An arginine projects from a helix of the target, ERF1 domain-containing 1 protein (PELO, also called DOM34 or pelA) from environmental samples. Its positive charge lies beside a largely hydrophobic surface of helix and strand, and here the binder, a nanobody of 118 residues, is placed.

Target sequence: MGLDETKRANEYGAIDSLIFSEKAIQSNDEQEIMNFLNDVESKGGSVYSVDATTDAGLRVTGLGGIISILRFAVESS

Starting nanobody: QVQLVQSGGGLVQAGGSLRLSCAASVRTFGNYLIGWYRQAPGKQRELVADIVNPAYIEYADSGKGRFTISRDNAKNTVYLQMNRLKPEDTAVYYCHAINLINTGEDAWGQGTQVTVSS

Backbone model:
């Protein structure tokens, strides 16, 4: 799921947990990412960072650096 | 403490298909990244595919276009569908679970042999 799809899910308040690696911040506009993380939390989602050097962090980075776990499905329009 | 039980595998002719299953003993399976790995004799264990949910799937080049990973959260089970198998796919296949929220928790399945005869 790309960042645009994740942002769409967040518009519906669908994000239960967001997991990101620090490489996601380094690879994107830092302010945009930080604003998004804050918005996720403001809508009741939990935000978790993973250390990019761990097994979990390497896997998250390989999947795009940001993973959202949804409380419910979000329709594509 | 997560436990993974694998099933499927066996002997198949080249061009054939197998489906591997990995059942997990956890309450919150959705928080786990599940991966399939394989290890051929004399080689290092390598990633085949991993999944968190349908929006987050990764395939290694070795099985691209032939392997499909899927996940049934109601059954706490991850599947690897392997089609058009080749002799070079022969290996012991392992599933692996990493808790994305508590990253110190992970587990490996017991391994299942896949043998593809020419």
């Amino acid at each position: 799921m790309g960042l645009d799809e994740t942002k769409r899910a967040n518009e519906y308040g669908a994000i239960d947990s967001l997991i990101f690696s620090e490489k996601a911040i380094q690879s994107n506009d830092e302010q945009e990412i930080m604003n998004f993380l804050n918005d996720v939390e403001s809508k009741g989602g939990s935000v978790y960072s993973v250390d990019a050097t761990t097994d979990a962090g390497l896997r998250v980075t390989g999947l795009g650096g940001i993973i959202s776990i949804l409380r419910f499905a979000v329709e594509s329009s | 403490q997560v436990q993974l039980v694998q099933s499927g595998g066996g002997l198949v002719q080249a061009g054939g298909s197998l489906r591997l299953s990995c059942a997990a003993s956890v309450r919150t399976f959705g928080n786990y990244l599940i991966g399939w790995y394989r290890q051929a004799p004399g080689k290092q264990r390598e990633l085949v595919a991993d999944i968190v949910n349908p929006a987050y799937i990764e395939y290694a080049d070795s099985g691209k276009g032939r392997f499909t990973i899927s996940r049934d959260n109601a059954k706490n089970t991850v599947y690897l569908q392997m089609n058009r198998l080749k002799p070079e796919d022969t290996a012991v296949y392992y599933c692996h679970a990493i808790n994305l929220i508590n990253t110190g928790e992970d587990a490996w399945g017991q391994g299942t042999q896949v043998t593809v005869s020419s």

Structures and binding effects alike are computed, so however plausible they seem, they remain unmeasured predictions. Numbering runs sequentially along each chain, without an antibody scheme.

The arginine is the target's Arg59. In the starting model, the binder's Asp50 and Glu58 form salt bridges with it, and Leu33 rests against it. The binder's CDR2 loop lies along target Ile67 and Ser68, while CDR3 covers target Ile19, Tyr48 and Ala56. Each mutant is compared with the baseline, the best design up to that point.

## Mutant 1: positions 33 and 52

The likely result of p.Leu33Glu + p.Val52Ile is a large loss in predicted affinity. In the baseline, Leu33 of CDR1 lies against the target's Arg59 and Leu63, and Val52 of CDR2 against its Ile67. The mutant cannot be placed reliably on the target. A charge beside Leu63 or extra bulk beside Ile67 could be responsible.

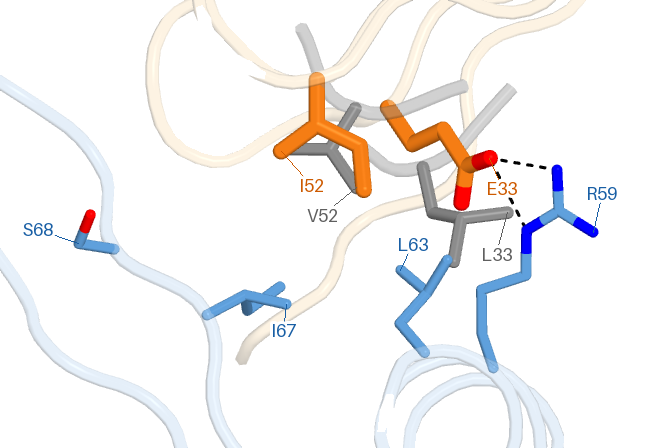
Changes p.Leu33Glu + p.Val52Ile near target Arg59, Leu63 and Ile67, with old side chains gray, new ones orange and target residues blue. Dashes in these pictures mark polar contacts in a single prediction; only those that persist from model to model count as bonds in the text.

## Mutant 2: positions 33 and 101

Consider p.Leu33Ile + p.Ile101Leu. The pair leaves predicted binding about the same. Ile33 still meets the target's Arg59 and Leu63, while Leu101 in CDR3 keeps target Tyr48 and adds Ile19. The binder's Tyr37 and His96 also engage Arg59, without apparent benefit. Exchanging these isomers preserves size and hydrophobicity, which probably explains the tolerance. The baseline stands.

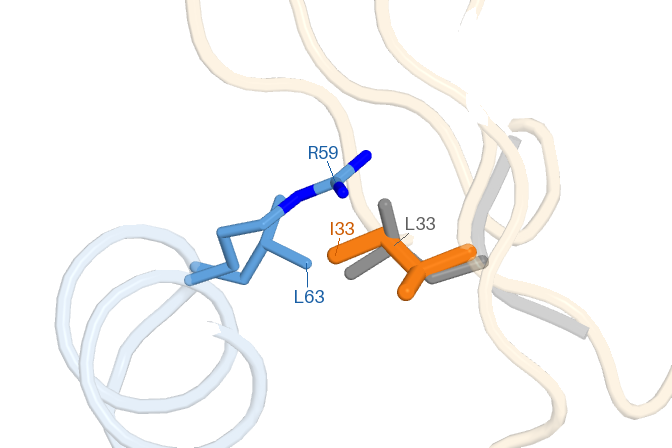
The p.Leu33Ile change beside target Arg59 and Leu63.

## Mutant 3: positions 55 and 101

If p.Ala55Asp + p.Ile101Pro is applied to the binder, binding is predicted to rise greatly. Asp55 in CDR2 keeps alanine's main-chain hydrogen bond to target Met1, and Pro101 touches target Tyr48 as isoleucine did. Elsewhere, the binder's Asn31 gains target Ile69, Tyr37 leans on Arg59, and His96 hydrogen-bonds to it.

The Arg59 contacts also appeared in mutant 2, so they hardly explain the gain. Proline may stiffen CDR3 in a useful shape, though its effect cannot be separated from the aspartate's. Both changes enter the baseline.

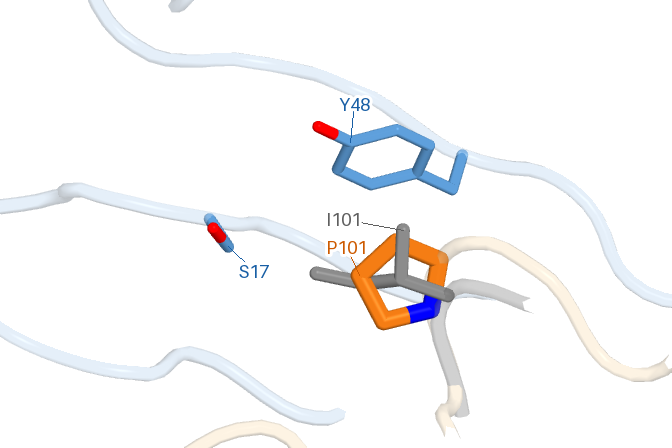
The p.Ile101Pro change beside target Ser17 and Tyr48.

## Mutant 4: positions 52, 56 and 57

For p.Val52Ile + p.Tyr56Met + p.Ile57Trp, all in CDR2, the prediction is a loss in affinity. Met56 retains tyrosine's contacts with target Met1 and Ile67 but loses its hydrogen bonds to Ser68. Ile52 keeps target Ile67 and lets go of Ile69, while Trp57, like isoleucine, only grazes Leu63.

The binder's Leu100 gains target Val60, but Asp55 and Thr103 lose their contacts. The missing bonds to Ser68 are one plausible cause of the decline.

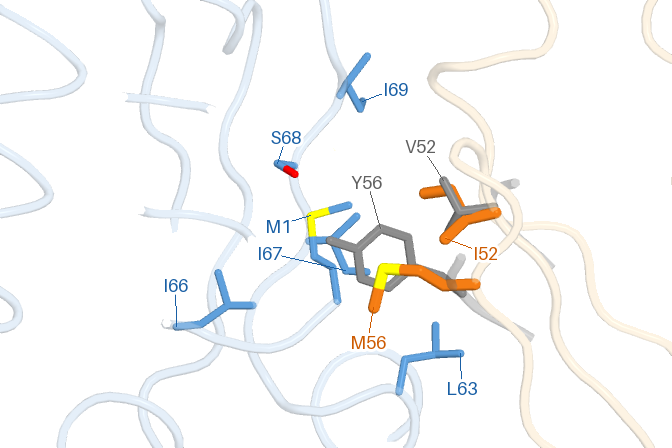
Changes p.Tyr56Met and p.Val52Ile near target Met1, Ile67, Ser68 and Ile69.

## Mutant 5: positions 31, 52 and 103

Take p.Asn31Thr + p.Val52Arg + p.Thr103Phe. The combination is predicted to hurt binding severely, and no dependable complex emerges. In the baseline, Asn31 touches target Ile69, Val52 sits against Ile67 and Ile69, and Thr103 of CDR3 meets Val50 and Ala56. Arginine would bring a long, charged chain between the isoleucines, and phenylalanine could crowd threonine's place, but neither is tested alone.

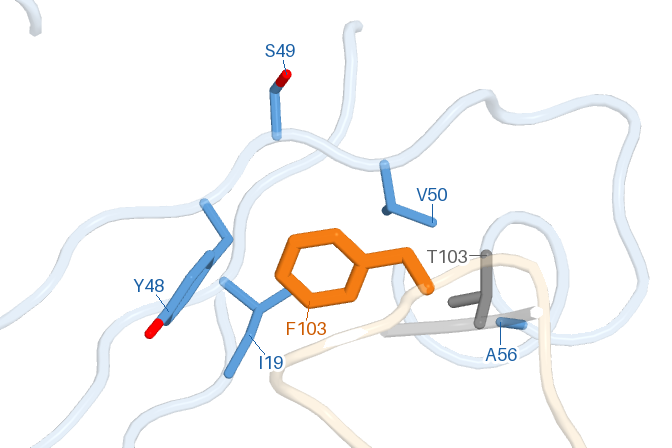
The p.Thr103Phe change near target Tyr48, Val50 and Ala56.

## Mutant 6: positions 31, 34 and 101

With p.Asn31Lys + p.Ile34Leu + p.Pro101Ile applied, binding is expected to go down. Lys31 keeps target Ile69 and adds a salt bridge to Asp16. Position 34 in CDR1 gives up its faint touch on Arg59, and Ile101 meets Tyr48 as proline did. The binder's Tyr56 gains packing against Ser68, while His96 loses its bond to Arg59.

A new salt bridge evidently does not guarantee improvement. Removing proline may cost more than the bridge supplies.

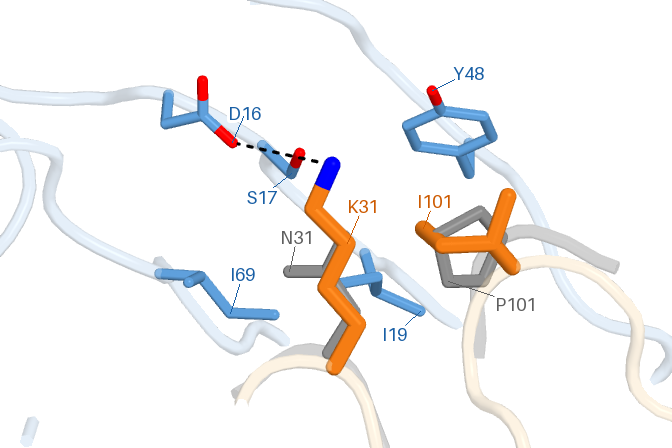
Changes p.Asn31Lys and p.Pro101Ile near target Asp16, Tyr48 and Ile69.

## Mutant 7: positions 50 and 52

The forecast for p.Asp50Glu + p.Val52Phe is a steep fall in affinity, with no trustworthy binding arrangement. Baseline Asp50 lies against target Arg59 and pairs with its charge, while Val52 meets Ile67 and Ile69. Both replacements keep the general chemistry but are larger, which suggests that this part of CDR2 has little spare room.

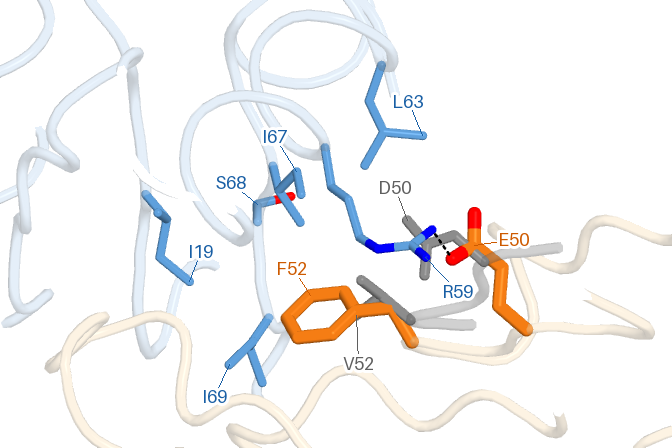
Changes p.Val52Phe and p.Asp50Glu near target Arg59, Ile67 and Ile69.

## Mutant 8: positions 31 and 50

Now consider p.Asn31Ile + p.Asp50Ala. It sharply weakens predicted binding, and again the model finds no convincing placement. Isoleucine replaces a polar side chain next to target Ile69, and alanine removes the carboxylate that paired with Arg59. Losing that charge partner is the more obvious explanation, although position 31 may contribute.

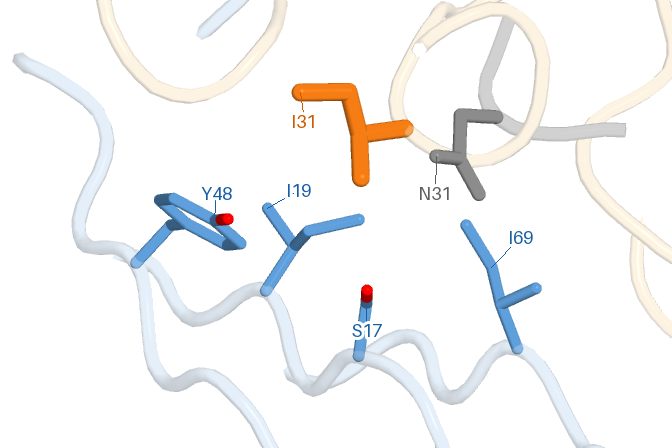
The p.Asn31Ile change near target Ser17, Ile19 and Ile69.

## Mutant 9: positions 31 and 58

If the binder receives p.Asn31Tyr + p.Glu58Lys, predicted binding goes up. Asn31 touched only target Ile69, whereas Tyr31 also lies against Asp16 and hydrogen-bonds to it. A ring with a polar tip suits this boundary between hydrophobic and charged surface.

In the current baseline, Glu58 of CDR2 no longer bridges to Arg59 and merely brushes target Gly62 and Leu63, as does Lys58. The contacts therefore point to tyrosine, though the charge reversal could also matter. Both changes are carried forward.

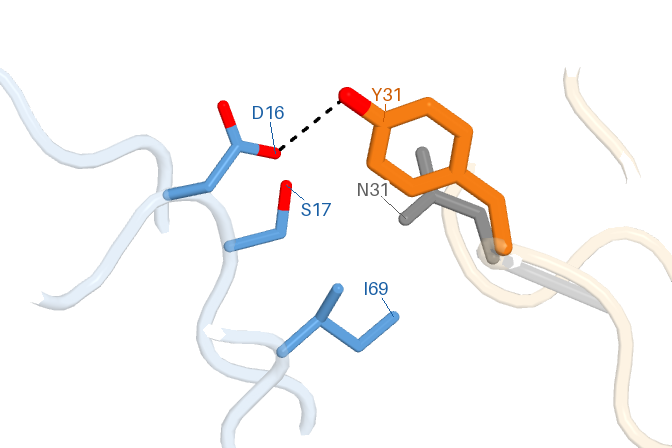
The p.Asn31Tyr change beside target Asp16, Ser17 and Ile69.

## Mutant 10: positions 56 and 96

The probable effect of p.Tyr56Phe + p.His96Leu is a large drop in modelled affinity. Phe56 lies against target Ile66, Ile67 and Ser68 but lacks tyrosine's hydrogen bonds to Ser68. Leu96 in CDR3 loses histidine's bond to Arg59 and scarcely reaches the target's Asp55.

The binder's Asn53 picks up a bond to the Ser68 backbone, while Thr103 leaves target Val50. Hydrophobic contact seems a poor substitute for the lost polar groups.

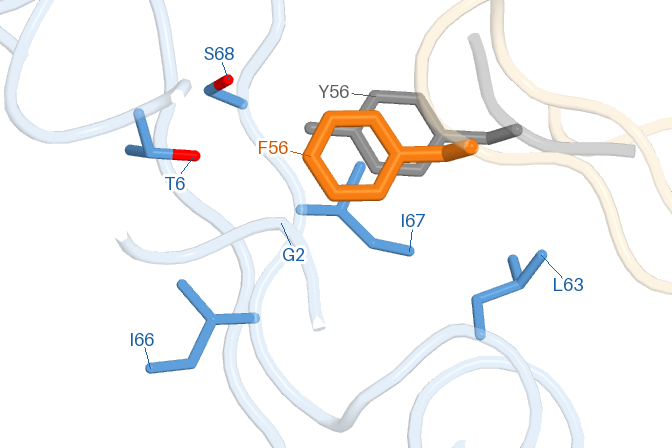
The p.Tyr56Phe change near target Ile66, Ile67 and Ser68.

## Mutant 11: positions 58 and 101

Turn to p.Lys58Arg + p.Pro101Val. This pair is predicted to hurt binding greatly. Arg58 settles against target Gly62, which lysine only skimmed, and Val101 keeps the contact with Tyr48. The binder's Tyr31 stops packing against Asp16. These small shifts do not explain so large a loss, although greater loop freedom without proline might contribute.

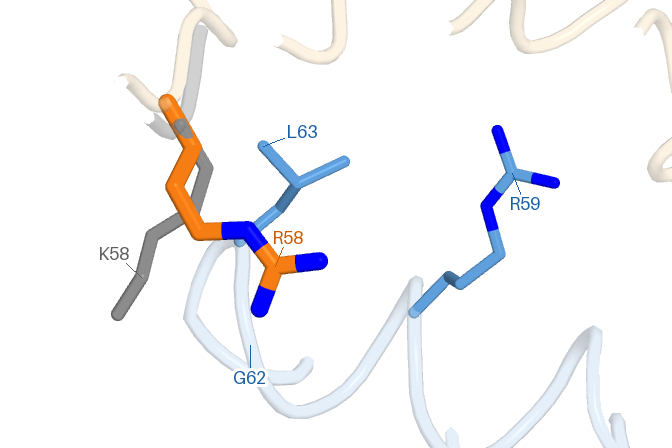
The p.Lys58Arg change near target Arg59, Gly62 and Leu63.

## Mutant 12: positions 101 and 103

Once p.Pro101Val + p.Thr103Gly is applied, computed binding goes down. Val101 again touches target Tyr48, but glycine has no side chain to replace threonine's contacts with Val50 and Ala56. The binder's Asp50 gains packing on Arg59, while Leu33 loses Leu63. Both changes should loosen CDR3, and one also removes contact surface, so either could account for the loss.

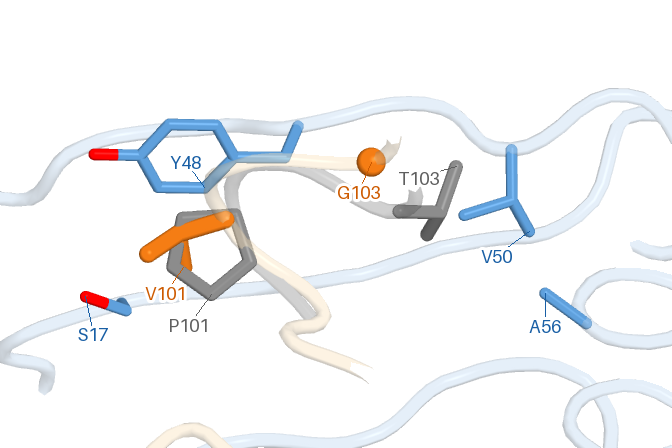
Changes p.Pro101Val + p.Thr103Gly near target Tyr48, Val50 and Ala56.

## Mutant 13: positions 34, 96 and 101

For p.Ile34Gln + p.His96Tyr + p.Pro101Phe, the expectation is far lower affinity, and no reliable complex forms in the model. Baseline Ile34 hardly meets target Arg59, His96 hydrogen-bonds to it, and Pro101 rests on Tyr48. The larger rings may not fit. Position 34 also usually faces the nanobody's core, where polar glutamine could be disruptive.

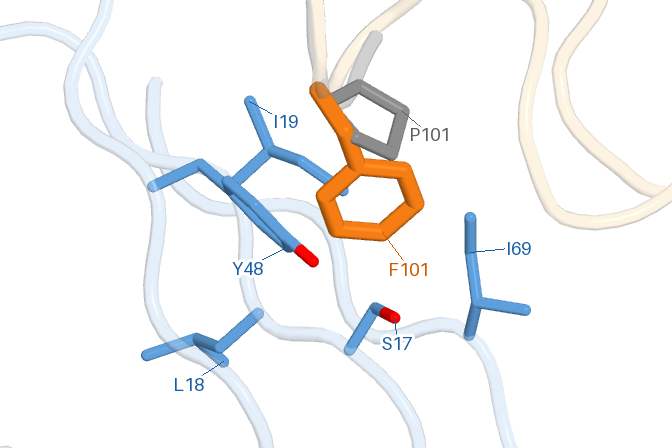
The p.Pro101Phe change, laid onto the earlier design's pose, near target Ile19, Tyr48 and Ile69.

## Mutant 14: positions 35, 56 and 101

Next comes p.Gly35Tyr + p.Tyr56Phe + p.Pro101Tyr. It is predicted to damage binding badly, leaving the binder without a credible position. Gly35 of CDR1 lies at the fringe of target Arg59, where a ring may have no room. The other changes remove the hydroxyl beside target Ser68 and the proline against Tyr48, so several causes are possible.

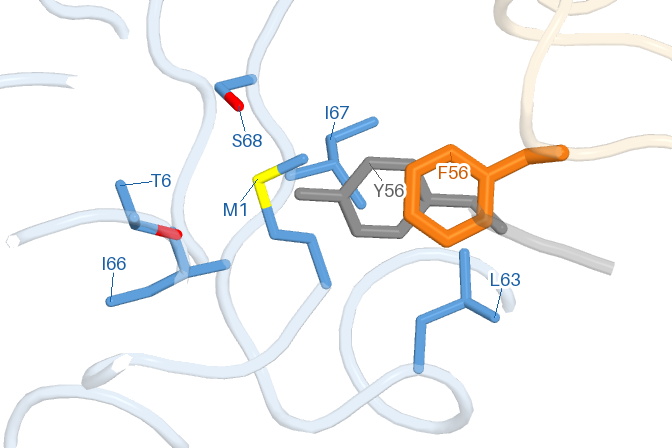
The p.Tyr56Phe change near target Met1, Ile67 and Ser68.

## Mutant 15: positions 33 and 55

If p.Leu33Asp + p.Asp55Gly is introduced, predicted binding falls steeply. Asp33 stays against target Arg59 and forms a salt bridge, but loses leucine's contact with Leu63. Binder position 55 has no steady contact in either model. The binder's His96 backbone and Ile98 gain contacts with Arg59, while Tyr37 loses its packing there and Tyr31 its packing on Asp16.

Together with mutants 1 and 2, this suggests that position 33 needs hydrophobic surface more than charge, though glycine may also unsettle CDR2.

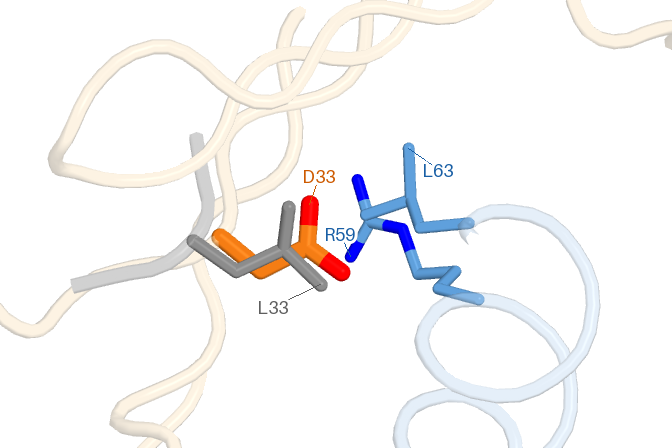
The p.Leu33Asp change beside target Arg59 and Leu63.

## Mutant 16: positions 30, 34 and 98

The reading for p.Gly30Arg + p.Ile34Met + p.Ile98Val is a probable gain in predicted affinity. Gly30 in CDR1 barely reached target Ile69, whereas Arg30 forms a salt bridge with Asp16 and a hydrogen bond to the Leu70 backbone. Met34 remains marginal to Arg59, and the shorter Val98 in CDR3 loosens its contact with Ala56.

Arginine is the likeliest contributor, since it reaches new polar partners while Tyr31 stays in place, but it is not tested alone. All three changes are kept.

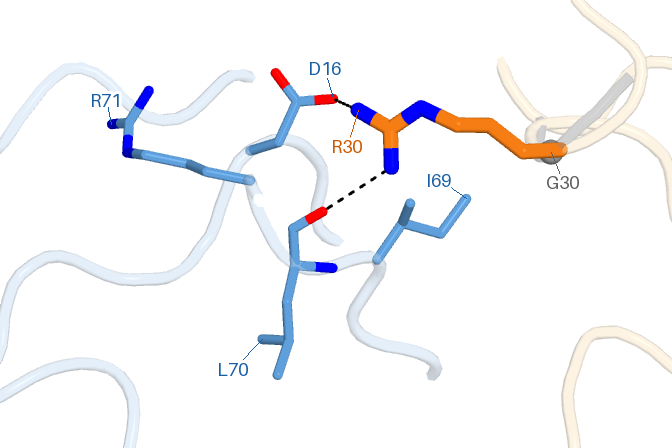
The p.Gly30Arg change near target Asp16, Ile69, Leu70 and Arg71.

## What the target asks of a binder

Mutant 16 is the best design overall. It is predicted to bind far better than the start, with a confidently modelled interface, and carries p.Gly30Arg + p.Asn31Tyr + p.Ile34Met + p.Ala55Asp + p.Glu58Lys + p.Ile98Val + p.Ile101Pro.

Final nanobody: QVQLVQSGGGLVQAGGSLRLSCAASVRTFRYYLMGWYRQAPGKQRELVADIVNPDYIKYADSGKGRFTISRDNAKNTVYLQMNRLKPEDTAVYYCHAVNLPNTGEDAWGQGTQVTVSS

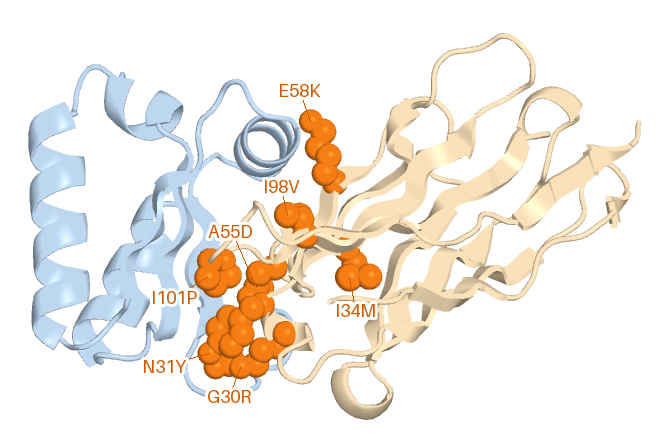
The whole final complex, with the target pale blue, the binder pale orange and side chains that differ from the start as orange spheres.

Around the target's Arg59, the predictions favor a short acid at binder position 50, hydrogen-bonding partners in Tyr37 and His96, and leucine or isoleucine at 33 to cover Leu63 as well. Along target Ile67 and Ser68, they favor a compact valine at 52 and tyrosine, with its hydroxyl, at 56. At target Asp16, they favor Arg30 alongside Tyr31, whose ring also meets Ile69. In CDR3, the preferred arrangement puts Leu100 on target Ile19, Pro101 on Tyr48, and Thr103 on Val50 and Ala56.

The predictions argue against an acid at binder position 33, anything larger than valine at 52, and replacing Asp50, Tyr56, His96 or, once it is present, Pro101. Because every mutant combines changes, these preferences are inferences, firmest where several mutants agree.